# Designing an antibody Fv against ribosomal protein uS17

The target is small ribosomal subunit protein uS17 from Candidatus Mesenet.

Target sequence: MSKKVLCGTVISSKSNKTIMVSILSVARDRLYKKVVRRCKKYSVHNPYVDEFCNPYKEGDLVKIQEYRPISSTKKWIVFKEEMC

Starting Fv, with heavy (HC) and light (LC) chains each numbered sequentially: VH: QVQLQESGAEVMKPGASVKISCKATGYTSTVRVAEWVKQRPGHGLEWIGEIDPKEGKIYYNEKFKGKATFTADTSSNTAYMQLSSLTSEDSAVYYCARLDDDELYWGQGTTLTVSS VL: DIELTQSPATLSVTPGDSVSLSCRASQSDGLILHWYQQKSHESPRLLIKYASVRDSGIPSRFSGSGSGTDFTLSINSVETEDFGMYFCQQHTSNSATFGGGTKLEIK

Predicted structure:
């Protein structure tokens, strides 16, 4: 059983305990033999925010992992490697 | 405020089946995941599995495959667990738990007694 | 599958003592760890989520730490209401496991 971990870029960190992350993928279109870029946005749970430490800012690289549904729309959580 | 109400205590004979309900109230929308947990007297907690009726996903602990069956009624915001082919090993308290916006709520527990 | 080993099995203390409870996972593959308290004849109560985040309403004497495969629940200055069972739980996108529990009892 694999647990999906994706790497992306924070595009918003303004909401309480939620960051928006953009995942860029690059694929080759077999029909036209050219590189295609696809961007998918994820609503990601970040429970580690407190008043003295907000480890994620717009533009930061972040790993996210699939989790059980935390809310009606969030089923991804930050993949904690090192926290401030 | 979210509240979970489980169905009442059950006394069953070996070989029977039972269906335990877990009704959620106080939610603003249908809660997605319902989890089920078993606790035998004097024992720890065992995760039985979970259901996400929005995506139609059901996950069972391998130990309970064939024993437990999960269903849900989204219109009444009620999750169900059926236990089949009951034995004395199924005598336990069964809890449901549901997650709403990163807040975890527990039912009061349903005591099942299987005796011959 | 991920197994959780809690130690010690029983911890006898006097109110006011500070204690630490251990939870070790058999592997770290993406697990997310939570801590629960359960008193006699009650439903479990979530204490610490995501290894280190106190759930709402949980007193500050409870704290969680650890990463990878080693996790610790700390209770600074145990109060009489804290006696009972403590379970760690790992949860992934599609499975969960509880540890065997640690009983915190009055000495």
């Amino acid at each position: 059983m694999s647990k999906k971990v994706l790497c992306g870029t924070v595009i918003s960190s303004k909401s309480n305990k939620t960051i928006m992350v953009s995942i860029l993928s690059v694929a080759r279109d077999r029909l036209y033999k050219k590189v295609v870029r696809r961007c998918k946005k994820y609503s990601v749970h970040n429970p580690y925010v407190d008043e003295f430490c907000n480890p994620y800012k717009e533009g930061d690289l972040v790993k996210i992992q699939e989790y059980r549904p935390i809310s009606s729309t969030k089923k991804w959580i930050v993949f904690k490697e090192e926290m401030c | 405020q979210v509240q979970l109400q489980e169905s009442g205590a059950e006394v069953m004979k070996p070989g029977a089946s039972v269906k335990i309900s877990c009704k959620a109230t106080g939610y603003t929308s249908t809660v997605r995941v319902a989890e089920w947990v078993k606790q035998r007297p004097g024992h720890g907690l065992e995760w039985i599995g979970e259901i996400d009726p929005k995506e139609g996903k059901i996950y069972y602990n391998e130990k309970f495959k064939g024993k437990a069956t999960f269903t849900a009624d989204t219109s009444s915001n009620t999750a169900y667990m059926q236990l089949s082919s009951l034995t004395s090993e199924d005598s336990a308290v069964y809890y449901c738990a549901r997650l709403d916006d990163d807040e975890l709520y527990w039912g009061q527990g349903t005591t099942l007694t299987v005796s011959s | 599958d991920i197994e959780l080993t809690q130690s010690p099995a029983t911890l006898s203390v006097t109110p006011g003592d500070s204690v630490s409870l251990s939870c070790r996972a058999s592997q770290s593959d993406g697990l997310i760890l939570h801590w629960y308290q359960q008193k006699s004849h009650e439903s479990p109560r979530l204490l610490i989520k995501y290894a280190s985040v106190r759930d709402s309403g949980i007193p500050s004497r409870f704290s969680g730490s650890g990463s990878g495969t080693d996790f610790t629940l700390s209770i600074n200055s145990v109060e009489t209401e804290d006696f009972g069972m403590y379970f760690c739980q790992q949860h992934t996108s599609n499975s969960a496991t509880f540890g065997g529990g640690t009983k915190l009892e009055i000495k």

All structures and binding changes here come from computation, not experiment.

## LC S52K and LC S93N

Predicted affinity is essentially unchanged, so the starting design remains the current lead. In CDR-L2, LC S52 only grazes target Y48 and K80, while the longer lysine rests against Y48 and M83. In CDR-L3, asparagine keeps serine's contacts with target E66 and Y67.

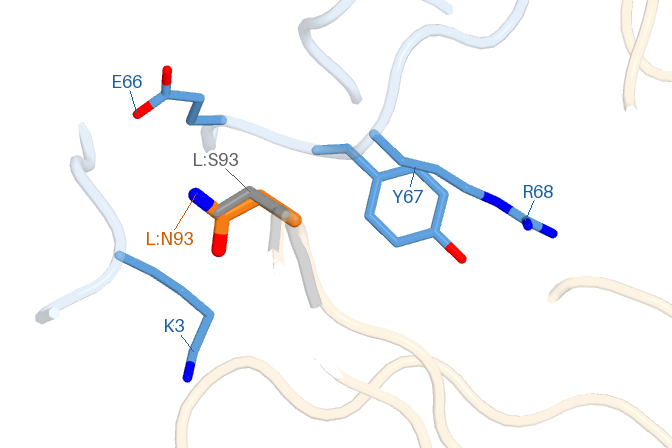
LC S93N beside target K3, E66, Y67 and R68, with the old side chain gray, the new one orange and target residues blue. In every panel, a dashed line is a polar contact in that particular model; only those that persist from model to model count as bonds in the text.

## HC R32K and HC E35L

The modelled interaction gets much weaker, and no reliable pose emerges. In CDR-H1, HC R32 had touched target P69 and hydrogen-bonded to the S72 backbone, while HC E35 formed a salt bridge with target R68. Leucine cannot pair with that charge, a plausible cost, though lysine may also contribute.

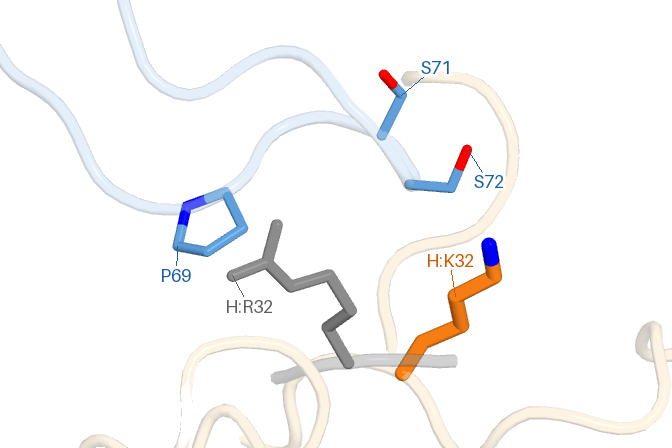
HC R32K overlaid on the earlier pose, near target P69, S71 and S72.

## HC L99M, HC D101E and LC S52W

This candidate is a better predicted binder and becomes the current lead. In CDR-H3, HC M99 keeps leucine's contacts with target R68 and I70, and HC E101 preserves a backbone hydrogen bond to I70. LC W52 spreads across target Y48, K80, E82 and M83, which serine hardly reached. Its broad ring may outweigh a lost hydrogen bond from LC H91 to target R68, but no mutation is tested alone.

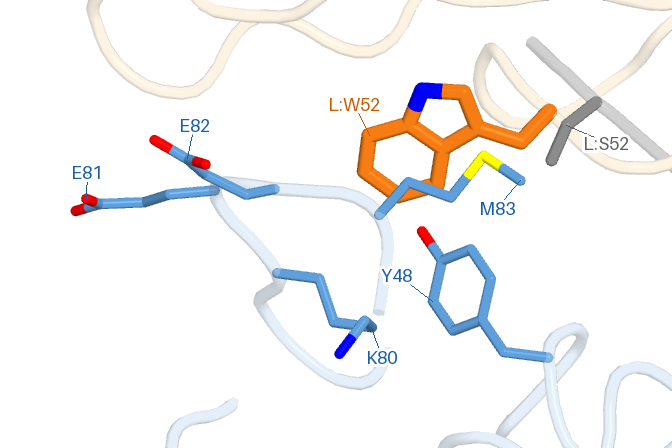
LC S52W with target Y48 and K80 to M83.

## HC E101V and LC D29Q

Predicted affinity falls. HC V101 retains the backbone bond to target I70, while LC Q29 in CDR-L1 loosens aspartate's contact with target K3. Both mutations remove a negative charge, which may matter against such a basic target.

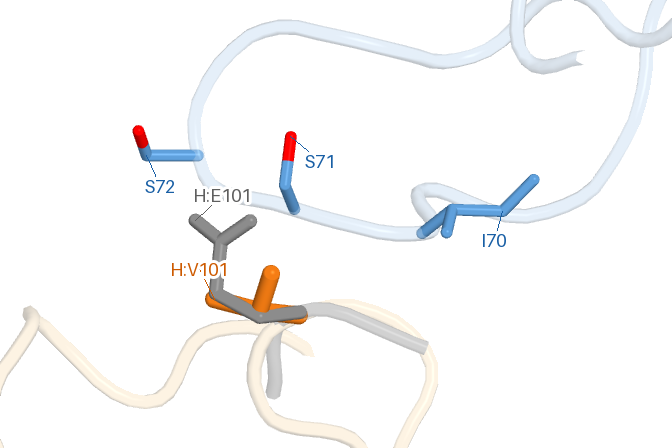
HC E101V beside target I70, S71 and S72.

## LC D29Y, LC I32D and LC T92V

The predicted effect is strongly negative. LC I32 had nestled against target Q65, Y67 and I77. Aspartate gives up Q65 and I77, gaining a salt bridge to K3 and a hydrogen bond to Y67. LC Y29 and V92 both touch target K3, LC L31 gains contacts, and LC H91 loses target Y67. Placing a charge in a largely nonpolar patch may cost more than the new bonds repay.

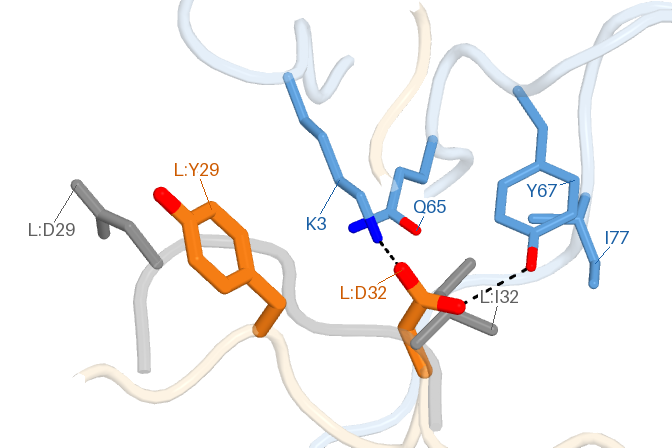
LC I32D and D29Y with target K3, Q65, Y67 and I77.

## LC I32V and LC V53I

The modelled interaction holds about steady, and the lead stays. LC V32 keeps only target Y67, while LC I53 extends from target P47 and Y48 to E51 and F52. LC R54 also gains a salt bridge with target E51. Losses and gains may cancel.

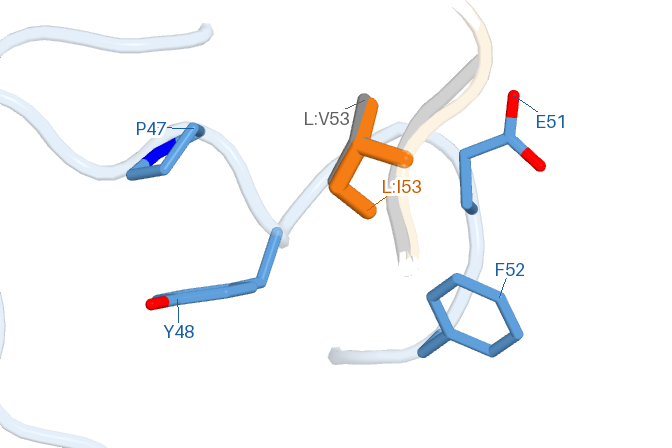
LC V53I against target P47, Y48, E51 and F52.

## HC V33L, HC D100H and LC W52T

This is a poorer predicted binder. HC L33 adds target R68 to valine's contact with P69, and HC position 100 stays at the fringe of target I70. LC T52 retains only target M83 from tryptophan's footprint, the most visible loss and a likely contributor.

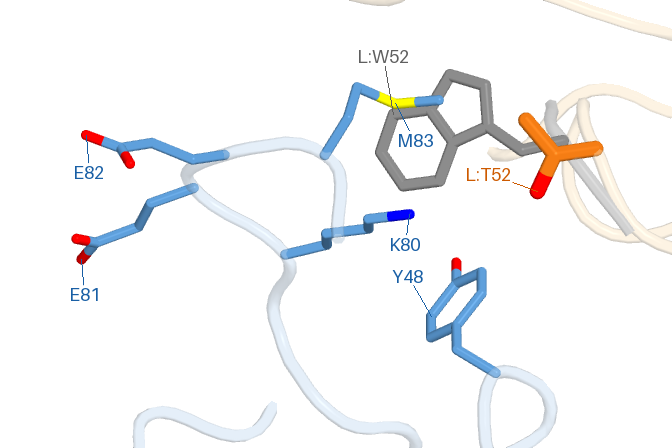
LC W52T with target Y48 and K80 to M83.

## HC D102Y and HC L104I

Predicted affinity falls sharply, with no dependable placement of the Fv. HC D102 had hydrogen-bonded to target H45 and sat against I70, with a backbone bond there too. HC L104 only skimmed target R68. A bulky tyrosine in that closely fitted polar site is the likelier problem.

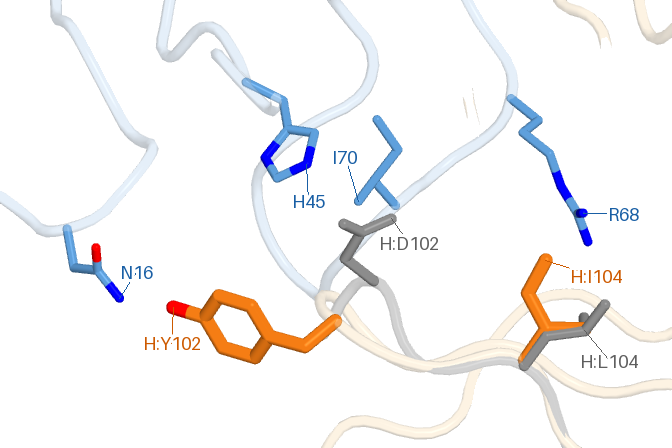
HC D102Y and L104I overlaid on the earlier pose, near target N16, H45, R68 and I70.

## HC R32L, HC K57L and LC N94S

The modelled interaction gets weaker. HC L32 loses arginine's contact with target P69 and its hydrogen bonds to the S71 and S72 backbone, and HC K54 also lets go of target S72. HC K57L removes a like charge near target K75, but any relief seems insufficient. LC position 94 has no consistent contact either way.

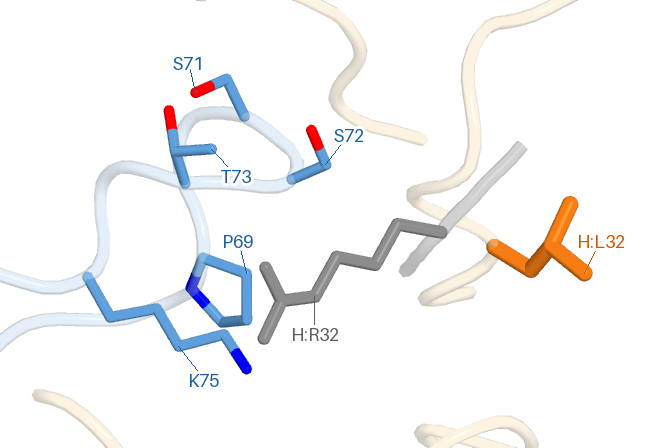
HC R32L near target P69, S71, S72, T73 and K75.

## HC E50R, LC I32Y and LC S93G

This candidate is a much poorer predicted binder, and its pose is uncertain. HC E50 had no lasting contact, but arginine brings positive charge toward a basic target. Tyrosine may crowd LC I32's space beside target Q65, Y67 and I77, while glycine removes the side chain at a position touching target E66 and Y67. Any of these could be responsible.

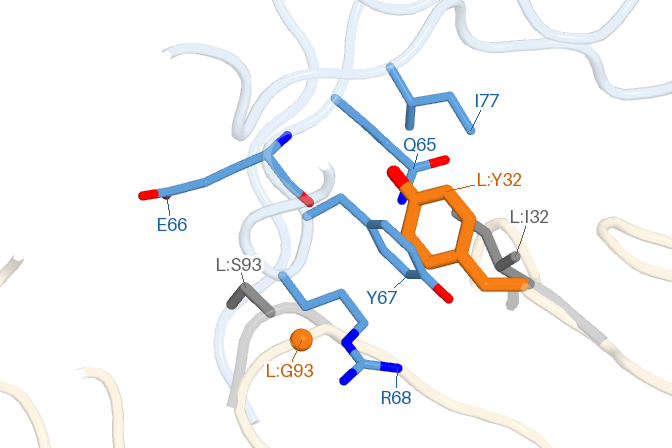
LC I32Y and S93G overlaid on the earlier pose, near target Q65 to R68 and I77.

## HC K54T and LC H91Y

The predicted effect is large and negative. In CDR-H2, threonine loses lysine's hydrogen bond to the target S72 backbone. LC Y91 still meets target Y67 and R68, but HC D102 loses its backbone bond to target I70 and LC Y50 leaves target H45. The larger ring may be shifting the interface.

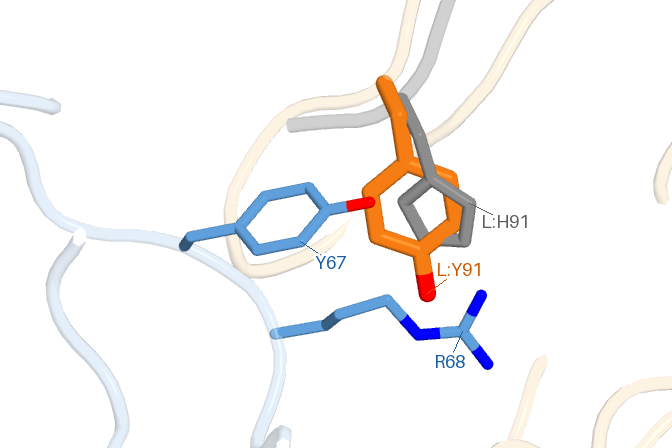
LC H91Y against target Y67 and R68.

## HC E101D, LC W52S and LC S93G

Predicted affinity drops steeply. HC D101 keeps the backbone bond to target I70, but returning LC position 52 to serine gives up most of the contact with target Y48, K80, E82 and M83. LC G93 also loses target E66 and only brushes Y67. Both light-chain losses probably count.

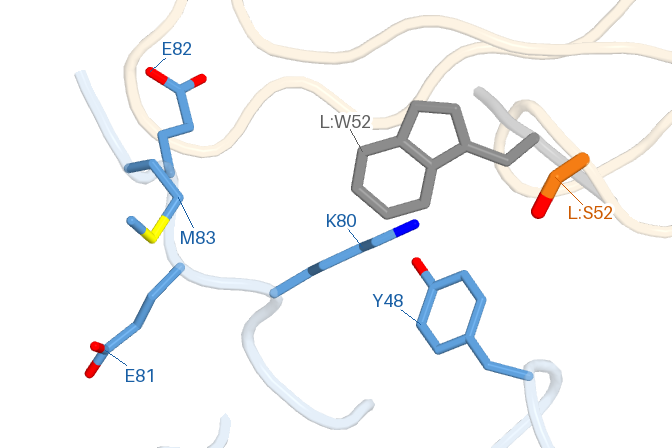
LC W52S with target Y48 and K80 to M83.

## HC E35D, LC V53T and LC T92N

The predicted effect is roughly neutral, so nothing is carried forward. HC D35 preserves the salt bridge with target R68, and HC E50 now joins in. LC T53 sits more loosely against target P47 and Y48 than valine, and LC position 92 remains peripheral. A shorter acid appears sufficient at HC position 35 in this setting.

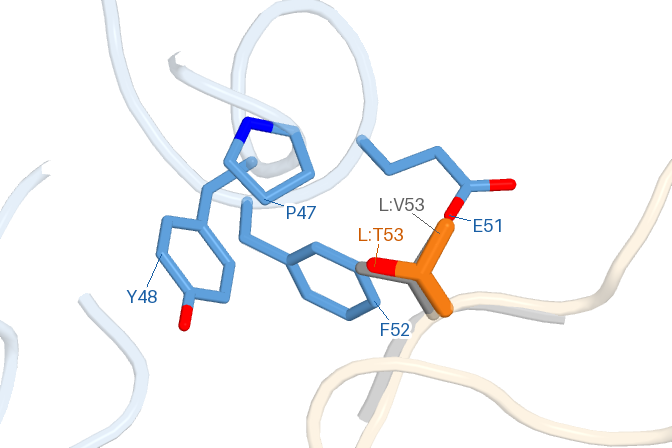
LC V53T near target P47, Y48, E51 and F52.

## HC E101F and LC Y50N

The modelled interaction becomes far weaker, and the complex cannot be placed with confidence. LC Y50 had covered target H45, P47, Y48 and I77, a surface asparagine is probably too small to span. HC E101F also trades an acid for a bulky ring beside target I70, so the cause is unresolved.

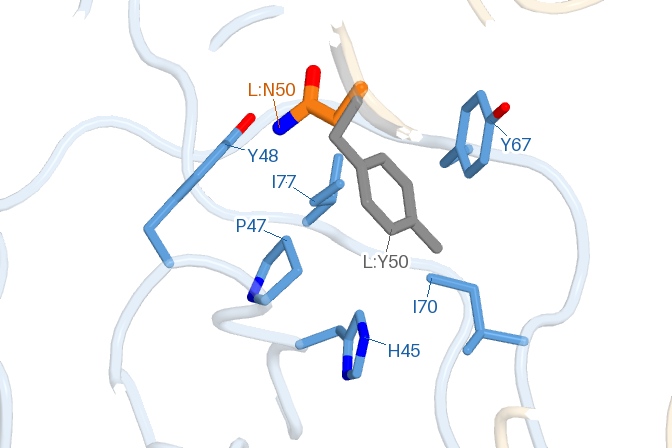
LC Y50N overlaid on the earlier pose, near target H45, P47, Y48, Y67, I70 and I77.

## HC V33Y and LC G30L

Predicted affinity rises, and this candidate takes over as the current lead. LC L30 keeps glycine's backbone hydrogen bond to target Q65 and adds contact with K4, V5 and F79, a nonpolar surface suited to leucine. HC Y33 reaches target R68 as well as P69, and HC D52 now touches target P69. The earlier HC V33L gained the same contacts in a poorer candidate, so they do not guarantee improvement. Either mutation here, or both, could explain the gain.

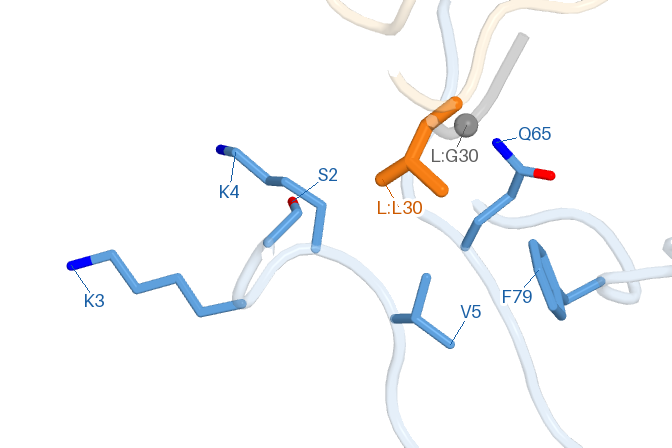
LC G30L with target S2 to V5, Q65 and F79.

## HC D52F, HC K57R and LC W52R

The result is a far poorer predicted binder. LC R52 keeps target Y48 and M83 but loses F52 and E82, and puts a like charge beside K80. HC F52 adds target R68 to aspartate's contact with P69, yet HC R32 and K54 both lose their bonds to target S72. HC R57 drifts from target K75. Repulsion and crowding may both be at work.

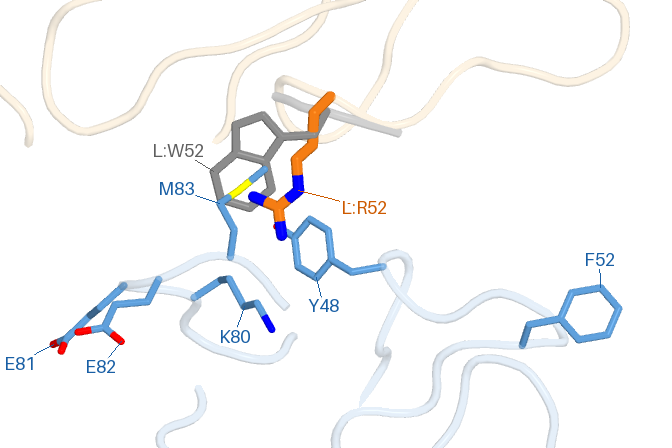
LC W52R with target Y48, F52 and K80 to M83.

## HC D52H and LC S93K

Predicted affinity falls a long way, leaving no trustworthy pose. HC D52 had rested against target P69, and LC S93 against target E66 and Y67. Lysine could in principle pair with E66, but it is much larger than serine. Added bulk and a more positive binder are possible explanations.

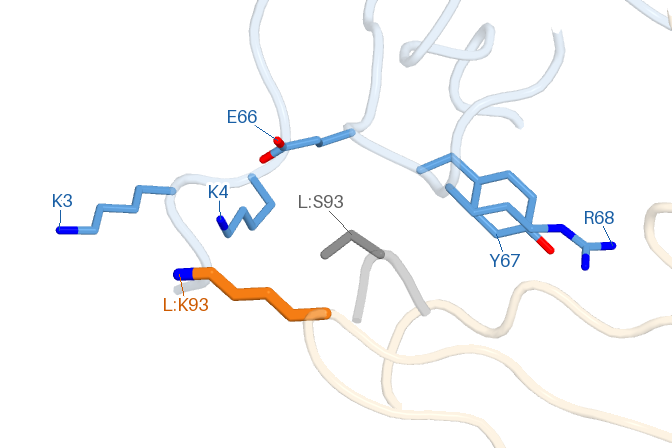
LC S93K overlaid on the earlier pose, near target K3, K4, E66, Y67 and R68.

## The final design and what uS17 favors

The best design carries HC V33Y, L99M and D101E with LC G30L and S52W. It is a far better predicted binder than the start, with a confidently modelled interface.

Final sequence: VH: QVQLQESGAEVMKPGASVKISCKATGYTSTVRYAEWVKQRPGHGLEWIGEIDPKEGKIYYNEKFKGKATFTADTSSNTAYMQLSSLTSEDSAVYYCARMDEDELYWGQGTTLTVSS VL: DIELTQSPATLSVTPGDSVSLSCRASQSDLLILHWYQQKSHESPRLLIKYAWVRDSGIPSRFSGSGSGTDFTLSINSVETEDFGMYFCQQHTSNSATFGGGTKLEIK

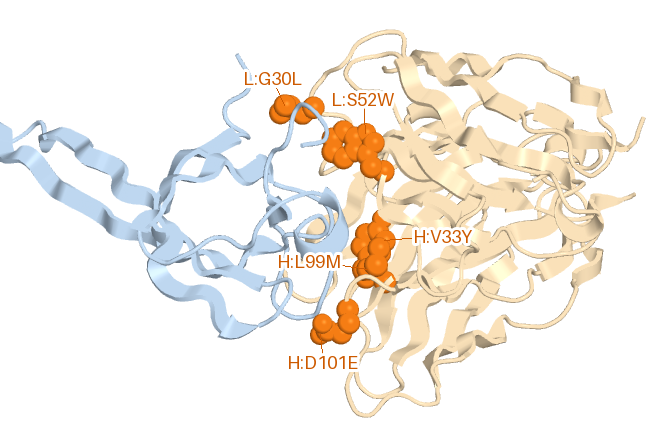
The final complex, with the target pale blue, the binder pale orange and side chains that differ from the start as orange spheres.

Because mutations came in groups, individual preferences are inferences. Around the target's R68 to S72 loop, the predictions favor an acid at HC 35 for R68 and long hydrogen-bond donors, HC R32 and K54, for the S72 backbone. HC Y33 covers target P69, HC M99 and D102 meet I70, and D102 and HC E55 pair with target H45 and K75, respectively.

On the light chain, they favor nonpolar coverage: L30 against target V5 and F79, a modest aliphatic residue at 32 against target Y67, and aromatic Y50 and W52 around target Y48. Keeping LC H91 and a small polar residue at LC 93 also looks preferable. The predictions argue against stripping acids or adding positive charge, burying a charge at LC 32, shrinking the CDR-L2 aromatics, and putting rings at HC 52 or 102.